# An antibody Fv against biotin carboxyl carrier protein

The starting design was an antibody Fv whose heavy and light chains closed around a proline-rich loop of its target, the biotin carboxyl carrier protein of bacterial acetyl-CoA carboxylase. None of these binders was made or assayed; all structures and outcomes were computed.

Target sequence: MSTRTDNLLPVEAVEQLCDLMEERGLAEVEISQGEMSIRIRRAIDATVSAPLLNQSPVDAPTSEHATGDPSEMATGDDVIASPMPGMFYRSAFPEDPPFVQVGETISVGDTICLIEAMKIFNEVQVEFSCQIVEVLVDNVTAVEFGQPLFQVKRI

Starting design: VH: EVQLLESGPELVRLGASVKVSCKASGYTFTDHFMYWVKQSHGKSLEWIGYIYPGNGHASYNQKFKGKATLTVDKSSSTAFMHLNSLTSEDSAVYYCARTSYDSPTDDLTMYWGQGTSVTVSS VL: DIVMTQAAPSVPVTPGESVSISCRSSKSLVMSRGRILLYWFLQRPGQSPQLLIYRNSNRVSGVPDRFSGSGSGTAFTLRISKVEAEDVGVYYCMQGLLMTATFGGGTKLDVK

A model of the two together, with the target as the first chain:
């Protein structure tokens, strides 16, 4: 596994650190230079759970996002929203059976989809038991932070 | 009948570039991922990456970032793999492949091209 | 970064006997709800690879019942009962975790 970290500019440093983490299999990297500090957690290990937004659980998302940017969405029914911008995938491997189907009941910690961001695939896990009512986004579709992905019914 | 027909064998010089094509038929090209796989002589298979022809989104094995570029031409239902800066280690058979999962029957199938031999000579 | 290891590069077998091919991963391939992202391929001489088993134990349609996959965590086995001459070739395991793929080194089945 090779390293390709040779530039510490803010944006390019983030890209190089992501590549380094991938190449070396690191879960987290932090680099400080002067007053600037860049900390990156590997997306696979830093699964960001999309909270169900039919209520106002204002304190739950802050500790789980590592960025302090909570995801809170509300509808007439519960939804699971994207915790980050990226590419949405329904399966763990291309065109493998989806993680979840409409009508299925899933439990806390179950993976419901992947979001590819910054060339890293992120598991989205549910924080409560629920039944899938509808899939709101097609496979391999770009999504934004907070965009509804699934309509669910809490159990 | 799903078919993946790859371009013919390539003999290329060290440092040059090559483009391998994979012509798809028998299905809706834009609806299914296309995979690319490398097999060096006497060696295992290596995943290169995949592309989703509907939007051109590609993802790569990090070993092939900067070496391989995946593209598609939707009008001809053809996927392409470009290899740059060829070395002797790039001499291999290259396969295109796709999978299809049919949810009603819970059936996963996989289709492969016949392989394209690339030989890098000095 | 997941390494897939097939420790036996070749396994001799007599037609009618059963054989097991082992595969190990450097990392657990188990995801939520017991989903195991382990796949088995066969490449017969002069042919393109073919998928035999997906998600550890599911046979692709048309694959004979004599092929079965088992295992969990980081250790996996492809079992071939009553081996036939057509089963000759190289068997590869592959992990498909998180939209990536890594193949094992392959195990050649020598049918005598």
């Amino acid at each position: 596994m090779s390293t390709r970290t040779d530039n510490l500019l803010p944006v390019e440093a983030v890209e190089q650190l992501c590549d380094l983490m991938e190449e070396r299999g690191l879960a987290e990297v932090e680099i400080s230079q002067g007053e600037m500090s860049i900390r990156i957690r590997r997306a696979i290990d830093a699964t960001v759970s999309a909270p169900l937004l039919n209520q106002s659980p204002v304190d739950a998302p802050t500790s789980e996002h590592a960025t302090g940017d909570p995801s809170e969405m509300a509808t007439g029914d519960d939804v699971i929203a994207s915790p980050m911008p990226g590419m949405f995938y329904r399966s763990a491997f291309p065109e493998d059976p989806p993680f979840v189907q409409v009508g299925e009941t899933i439990s806390v910690g179950d993976t419901i989809c992947l979001i590819e961001a910054m060339k890293i695939f992120n598991e989205v896990q549910v924080e409560f038991s629920c039944q899938i009512v509808e899939v709101l986004v097609d496979n391999v579709t770009a999504v934004e932070f907070g965009q509804p992905l699934f309509q669910v019914k809490r159990i | 009948e799903v078919q993946l027909l790859e371009s013919g064998p390539e003999l290329v010089r060290l440092g040059a570039s090559v483009k391998v094509s994979c012509k798809a038929s028998g299905y809706t090209f834009t609806d299914h991922f296309m995979y690319w796989v490398k097999q060096s002589h006497g060696k295992s298979l290596e995943w290169i990456g995949y592309i989703y022809p509907g939007n051109g989104h590609a993802s790569y094995n990090q070993k092939f970032k900067g070496k391989a570029t995946l593209t598609v031409d939707k009008s001809s239902s053809t996927a392409f793999m470009h290899l740059n800066s060829l070395t002797s280690e790039d001499s291999a058979v290259y396969y295109c492949a796709r999978t299809s999962y049919d949810s009603p029957t819970d059936d996963l199938t996989m289709y492969w091209g016949q392989g394209t031999s690339v030989t890098v000579s000095s | 970064d997941i390494v897939m290891t097939q420790a036996a590069p070749s396994v001799p077998v007599t037609p009618g006997e059963s054989v097991s091919i082992s595969c190990r991963s450097s990392k657990s391939l188990v995801m939520s709800r017991g989903r195991i992202l382990l796949y088995w391929f066969l490449q017969r001489p002069g042919q393109s690879p073919q998928l035999l088993i997906y998600r550890n134990s599911n046979r692709v349609s048309g694959v004979p019942d004599r092929f079965s996959g088992s295992g969990s965590g980081t250790a996996f086995t492809l079992r071939i009962s009553k081996v036939e001459a057509e089963d000759v070739g190289v068997y590869y395991c592959m992990q498909g975790l998180l939209m990536t793929a890594t193949f094992g080194g392959g195990t050649k089945l020598d049918v005598k």

Numbering is sequential along each chain. The target loop ran from Ser91 to Gln101. Its Phe93 and Pro94 lay among aromatic and methionine side chains of the antibody, while its Glu95 faced the heavy chain and its Asp96 the light chain. On one flank, CDR-H2 met target Tyr89, Glu116 and Val140. On the other, CDR-L1 reached an acidic surface formed by target Glu104, Asp110 and Glu123.

Each trial was built on and compared with the template, meaning the best design so far.

## Around the central loop

Trial 1 made light-chain Leu37→Phe, at a leucine resting against target Ala92. The ranking hardly moved, and the template stayed. Phenylalanine met the same alanine, while nearby light-chain Arg35 traded a hydrogen bond to the target Pro97 backbone for a salt bridge with Glu104, perhaps an even exchange.

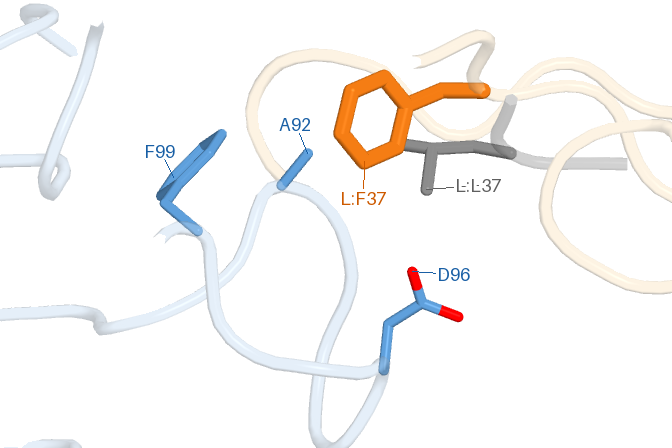
Light-chain Leu37→Phe, with the old side chain gray, the new one orange, and target Ala92, Asp96 and Phe99 blue. Only one of the repeated predictions is pictured each time, with dashes for its possible hydrogen bonds; the text goes by what most predictions agree on, which may be fewer bonds.

In trial 2, light-chain Thr100→Val replaced a residue that only grazed target Phe93. It came out level with the template and was not kept. Valine found no lasting contact, the pose shifted, and light-chain Arg55 lost its salt bridge to target Asp96, apparently at little net cost.

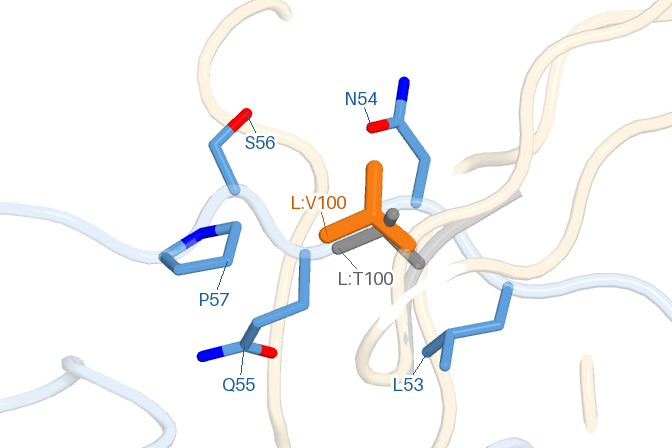
Light-chain Thr100→Val, with the old binder laid onto the new pose and target Leu53 through Pro57 drawn.

Heavy-chain Tyr101 lay against target Pro97 and Pro98, and trial 3 made it Tyr101→Leu. The prediction was about the same, so tyrosine remained. Leucine touched target Glu95 and Pro97. Gains elsewhere, including a hydrogen bond from heavy-chain Ser59 to target Glu116, may have offset light-chain Arg35 letting go of target Phe99.

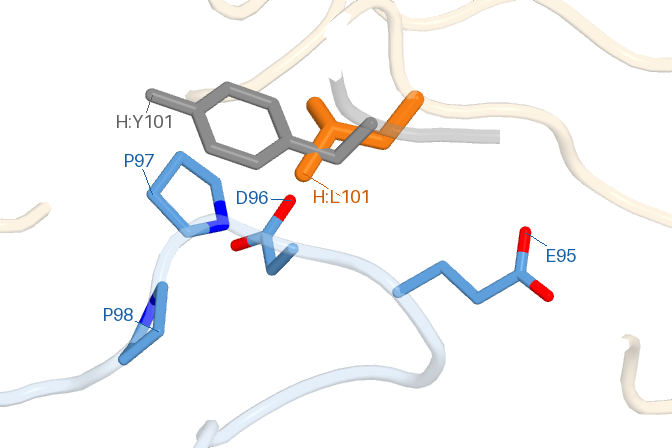
Heavy-chain Tyr101→Leu beside target Glu95, Asp96, Pro97 and Pro98.

## The two flanks

Trial 4 introduced heavy-chain Tyr52→Ile, where the ring leaned on target Val140. This variant ranked lower. Isoleucine still reached the valine, but heavy-chain Phe33 lost contact with target Tyr89, and heavy-chain His57 lost its hydrogen bond to target Glu116. The flat ring may have positioned those neighbors better than a branched side chain could.

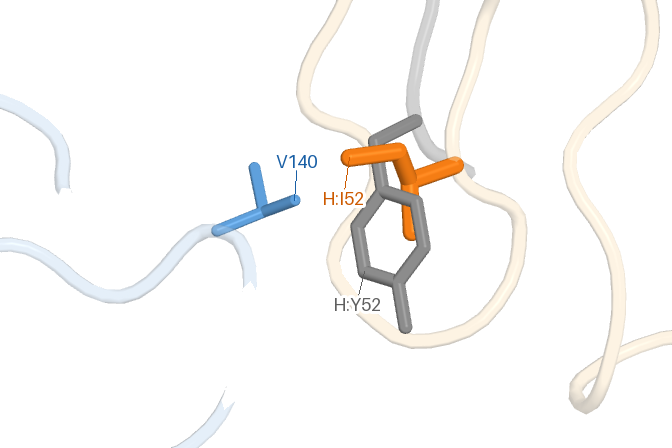
Heavy-chain Tyr52→Ile next to target Val140.

Trial 5 was light-chain Arg33→Asp. The arginine formed a salt bridge with target Glu104, hydrogen-bonded to the Phe99 backbone, and lay along Ile106 and Asp110. By the model, the variant was far less likely to bind, and it could not be placed reliably. The likely cause was charge reversal, which would remove the salt bridge and put a carboxylate against an acidic patch.

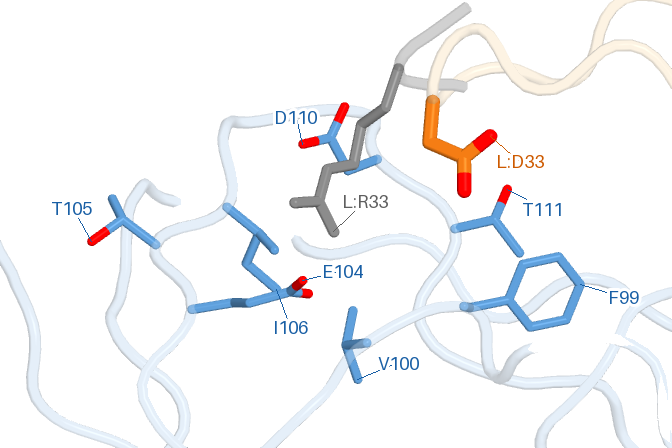
Light-chain Arg33→Asp laid onto the earlier pose, near target Phe99, Glu104, Ile106 and Asp110.

## The cleft and its rim

Trial 6 combined heavy-chain Tyr35→Gln, heavy-chain Leu108→Val and light-chain Met31→His. The tyrosine touched target Phe93 and Pro94 and hydrogen-bonded to the latter's backbone. The leucine skimmed target Glu95 and Asp96, and the methionine contacted target Phe99, Thr111 and Glu123. The combination came out ahead in the prediction and became the template.

Glutamine kept both contacts without the hydrogen bond, valine reached target Pro97, and histidine hydrogen-bonded to target Glu123. Heavy-chain Tyr50 also gained a hydrogen bond to target Tyr89. A polar partner plausibly suited the glutamate better than methionine had, but no single mutation can be credited.

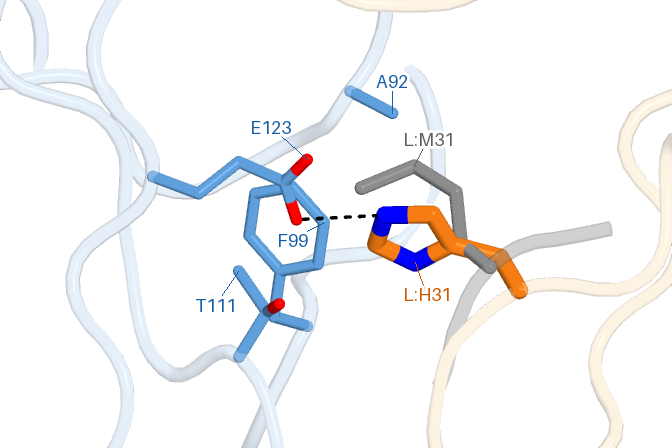
Light-chain Met31→His among target Ala92, Phe99, Thr111 and Glu123.

Trial 7 brought together heavy-chain Asn55→Phe, heavy-chain Tyr101→Met and light-chain Arg35→Leu. Each old residue made hydrogen bonds to the target: asparagine to the Val140 backbone, tyrosine now to Gln101, and arginine to the backbone of Pro98 and Phe99. The variant ranked far lower. No dependable structure emerged, though replacing these donors with nonpolar groups probably left polar target atoms without partners.

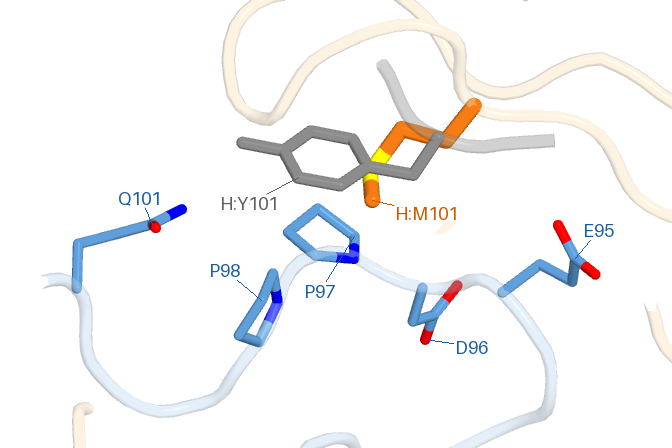
Heavy-chain Tyr101→Met with target Glu95 through Pro98 and Gln101.

Light-chain Arg55→Tyr, in trial 8, changed a residue that in this template rested on target Pro97. It was predicted to destabilize the complex severely, and the binding geometry was left uncertain. The proline contact alone hardly explains so large an effect; positive charge near target Asp96 may have mattered too.

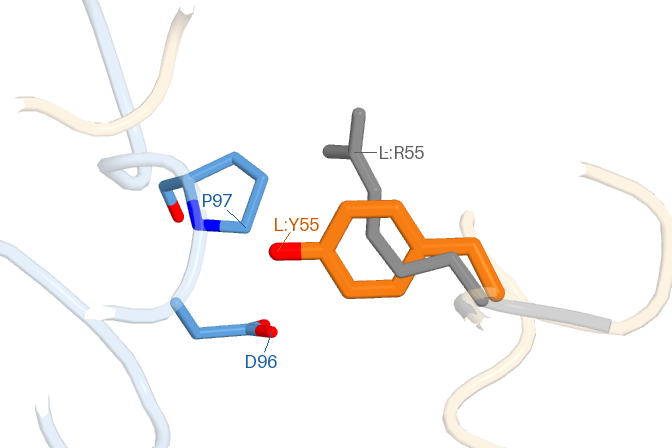
Light-chain Arg55→Tyr laid onto the earlier pose, beside target Asp96 and Pro97.

Trial 9 applied light-chain Leu37→Phe to the current template, where leucine still touched target Ala92. It ranked higher and was carried forward. The ring kept that contact, while light-chain His31 lost touch with target Phe99 and light-chain Ser32 eased away from target Thr111. These contacts do not explain the gain. Since the same mutation was neutral in trial 1, its value seems to have depended on the surrounding sequence.

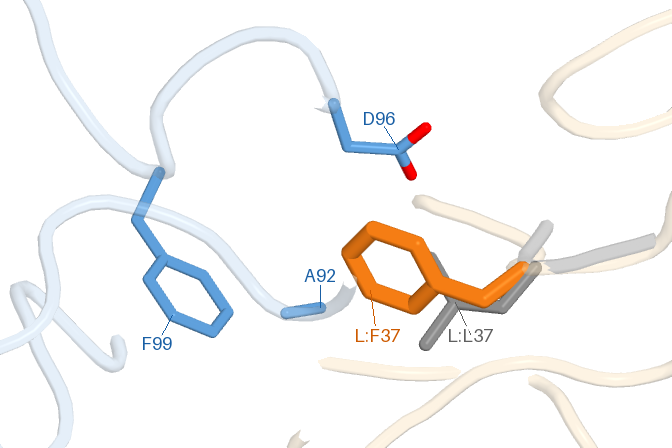
Light-chain Leu37→Phe near target Ala92, Asp96 and Phe99.

In trial 10 the mutations were heavy-chain Asp31→Tyr, heavy-chain Tyr101→Val and light-chain Thr100→Val. The aspartate and threonine only brushed target Glu95 and Phe93, respectively, whereas the tyrosine covered target Asp96 through Pro98 and hydrogen-bonded to Gln101. The set fell far behind in the prediction. Heavy-chain Val101 reached neither target Pro98 nor Gln101, and heavy-chain Ser103 also lost its bond to that glutamine. The other mutated sites stayed peripheral, making the shortened side chain a reasonable but unproven suspect.

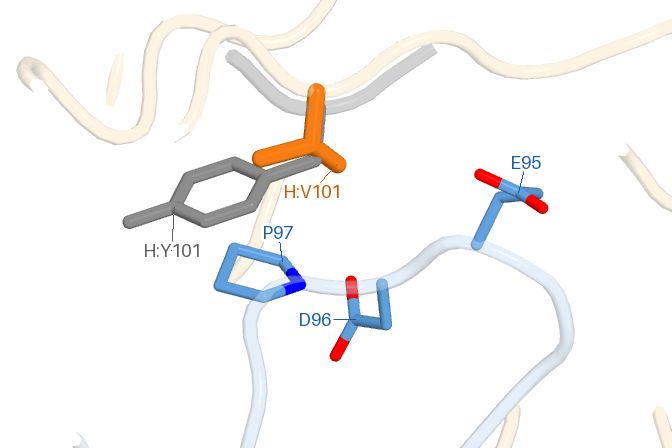
Heavy-chain Tyr101→Val, with the old binder laid onto the new pose, near target Glu95, Asp96 and Pro97.

Trial 11 made heavy-chain Tyr52→Lys, heavy-chain Val108→Lys and light-chain Ala101→Met, at residues contacting target Val140, Pro97 and Phe93, respectively. The model judged binding much less likely and gave no trustworthy arrangement. Charges against nonpolar partners, or crowding around target Phe93, could each have contributed.

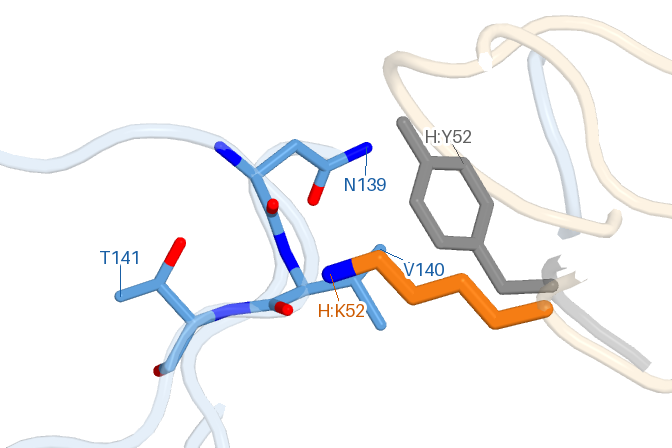
Heavy-chain Tyr52→Lys laid onto the earlier pose, beside target Asn139, Val140 and Thr141.

## The acidic residues facing the light chain

Trial 12 was light-chain Tyr39→Lys, at a tyrosine that touched and hydrogen-bonded to target Asp96. The mutation was predicted to stabilize the complex, and it entered the template. Lysine formed a salt bridge with the same aspartate, with no contact changes elsewhere. A charged amine probably complemented the carboxylate better than a neutral hydroxyl.

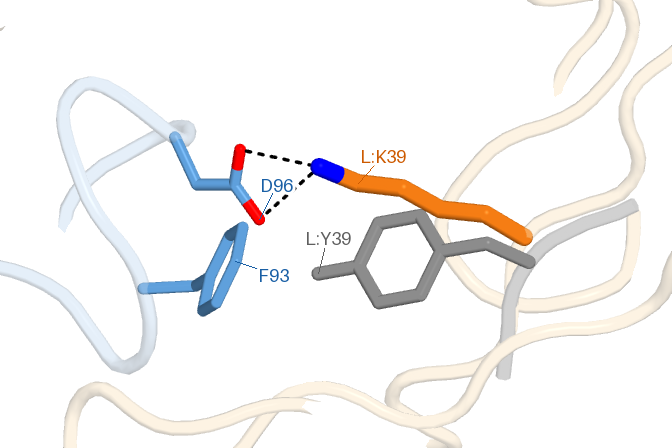
Light-chain Tyr39→Lys with target Phe93 and Asp96.

Trial 13 joined heavy-chain Tyr52→Ile, heavy-chain Ser100→Asn and light-chain Ser32→Trp. The tyrosine met target Val140, the heavy-chain serine grazed target Glu95, and the light-chain serine touched target Asp110 and hydrogen-bonded to the Thr111 backbone. The result ranked far below the template.

Tryptophan spread over target Phe99, Asp110 and Thr111 without that hydrogen bond, and heavy-chain Asn55 lost its bond to the target Val140 backbone. New salt bridges from light-chain Arg33 and Arg35 evidently did not compensate. The isoleucine had ranked lower on its own in trial 4, so it may account for part of the drop.

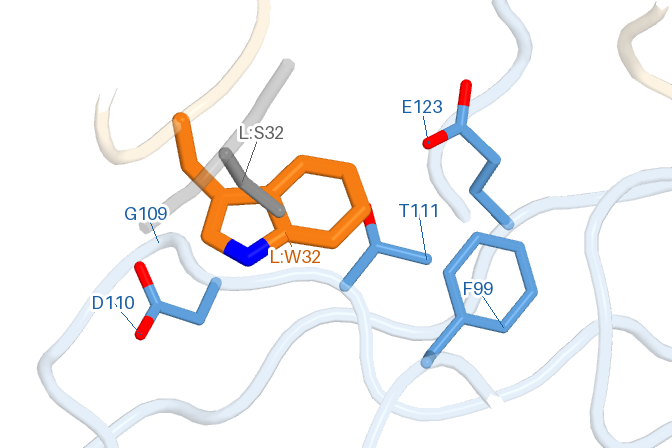
Light-chain Ser32→Trp near target Phe99, Asp110, Thr111 and Glu123.

Trial 14 introduced light-chain Leu98→Asp. The leucine lay against target Phe121 and Glu123, and its backbone hydrogen-bonded to that of target Ala92. The ranking was essentially unchanged, and leucine was retained. Aspartate sat close to the like-charged target Glu123 but preserved the backbone bond, which may have mattered more here than the side chain.

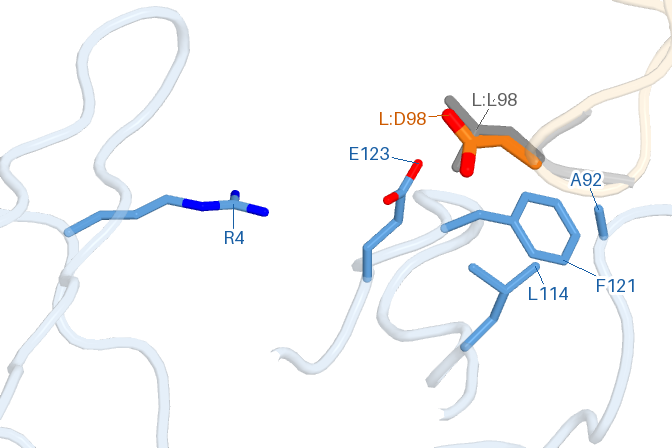
Light-chain Leu98→Asp among target Ala92, Leu114, Phe121 and Glu123.

In trial 15, light-chain Lys39→Leu replaced the salt-bridge partner of target Asp96. It came out far behind in the prediction. Leucine made no persistent contact, the pose moved, and heavy-chain contacts with target Tyr89, Glu95 and Gln101 were lost. The series at this position suggests that the aspartate needed a polar partner, preferably a positive one.

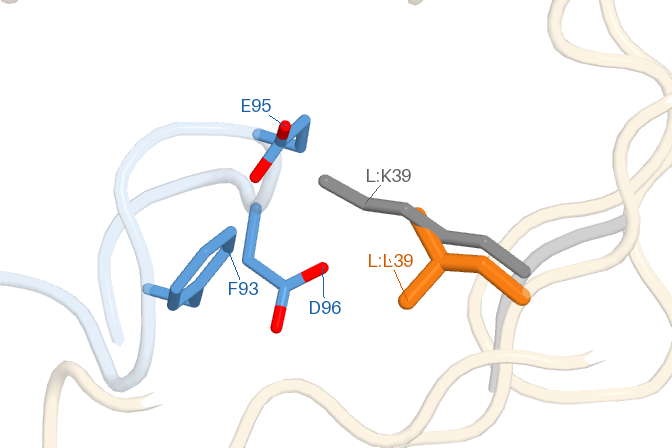
Light-chain Lys39→Leu beside target Phe93, Glu95 and Asp96.

## The strands beside the loop

Trial 16 combined heavy-chain Thr99→Ile, heavy-chain Tyr101→Asp and light-chain Leu98→Phe. The threonine touched target Glu95, the tyrosine engaged target Asp96 through Pro98 and Gln101, and the leucine met target Ala92, Phe121 and Glu123. This design ranked lower.

Isoleucine added contact with target Phe93, phenylalanine added target Leu114, and heavy-chain Arg98 gained a salt bridge to target Glu95. However, the new aspartate scarcely reached target Pro97, and heavy-chain Phe33 lost its backbone hydrogen bond to target Glu95. Exchanging a ring for a negative charge beside an acidic loop may have outweighed the gains.

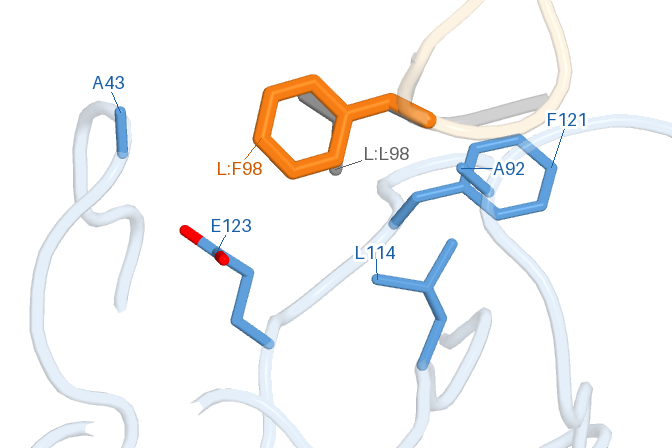
Light-chain Leu98→Phe, with the old binder laid onto the new pose, near target Ala92, Leu114, Phe121 and Glu123.

Trial 17 made heavy-chain His57→Glu, light-chain Asn56→Ala and light-chain Leu98→Gly. The histidine touched target Met87 and hydrogen-bonded to Tyr89 and Glu116. The asparagine had no regular target partner, and the leucine sat as before. By the model, the variant was less likely to bind. Glutamate held none of the histidine's contacts, possibly because target Glu116 repelled it, and glycine kept only the backbone bond. Their shares of the loss cannot be separated.

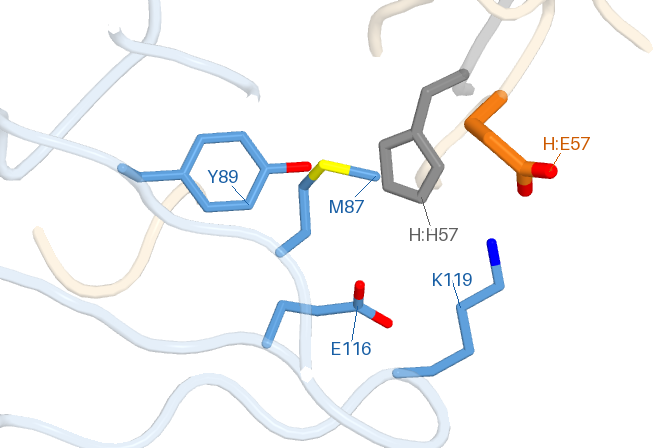
Heavy-chain His57→Glu with target Met87, Tyr89, Glu116 and Lys119.

## The whole interface

The best design was the template from trial 12, which ranked far higher than the start. It carried heavy-chain Tyr35→Gln and Leu108→Val, with light-chain Met31→His, Leu37→Phe and Tyr39→Lys.

Final design: VH: EVQLLESGPELVRLGASVKVSCKASGYTFTDHFMQWVKQSHGKSLEWIGYIYPGNGHASYNQKFKGKATLTVDKSSSTAFMHLNSLTSEDSAVYYCARTSYDSPTDDVTMYWGQGTSVTVSS VL: DIVMTQAAPSVPVTPGESVSISCRSSKSLVHSRGRIFLKWFLQRPGQSPQLLIYRNSNRVSGVPDRFSGSGSGTAFTLRISKVEAEDVGVYYCMQGLLMTATFGGGTKLDVK

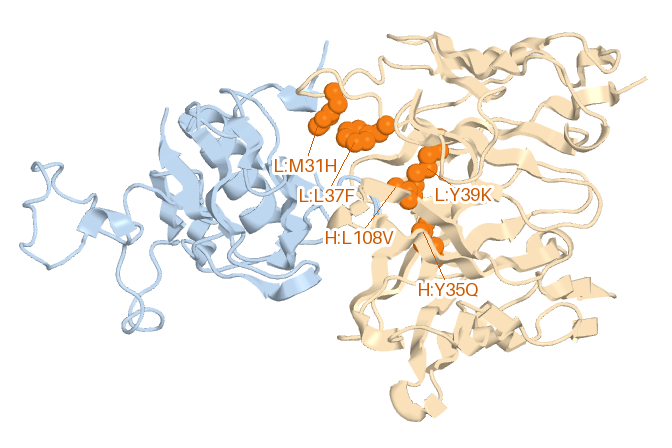
The final complex, with the target pale blue, the binder pale orange and side chains that differ from the start as orange spheres.

The predictions favored a largely nonpolar cradle for target Phe93 and Pro94, lined by heavy-chain Phe33, Trp47 and Tyr50 and light-chain Met94, Met99 and Ala101. Around it, they favored positive or hydrogen-bonding partners for the target's carboxylates. The clearest cases were light-chain Lys39 for Asp96 and light-chain Arg33 for Glu104. Light-chain His31 for Glu123 and heavy-chain His57 for Glu116 fitted the pattern, though only in combined trials.

They also favored keeping light-chain Arg55 by the target's Pro97 and Pro98, heavy-chain Tyr52 against target Val140 and, in the later background, light-chain Phe37 over target Ala92. Heavy-chain position 101 accepted tyrosine or, in the starting design, leucine, while light-chain position 98 tolerated aspartate with its backbone bond intact. The changes to avoid, by these predictions, were taking positive charge from light-chain positions 33, 39 or 55, and giving up several hydrogen-bonding side chains for nonpolar ones.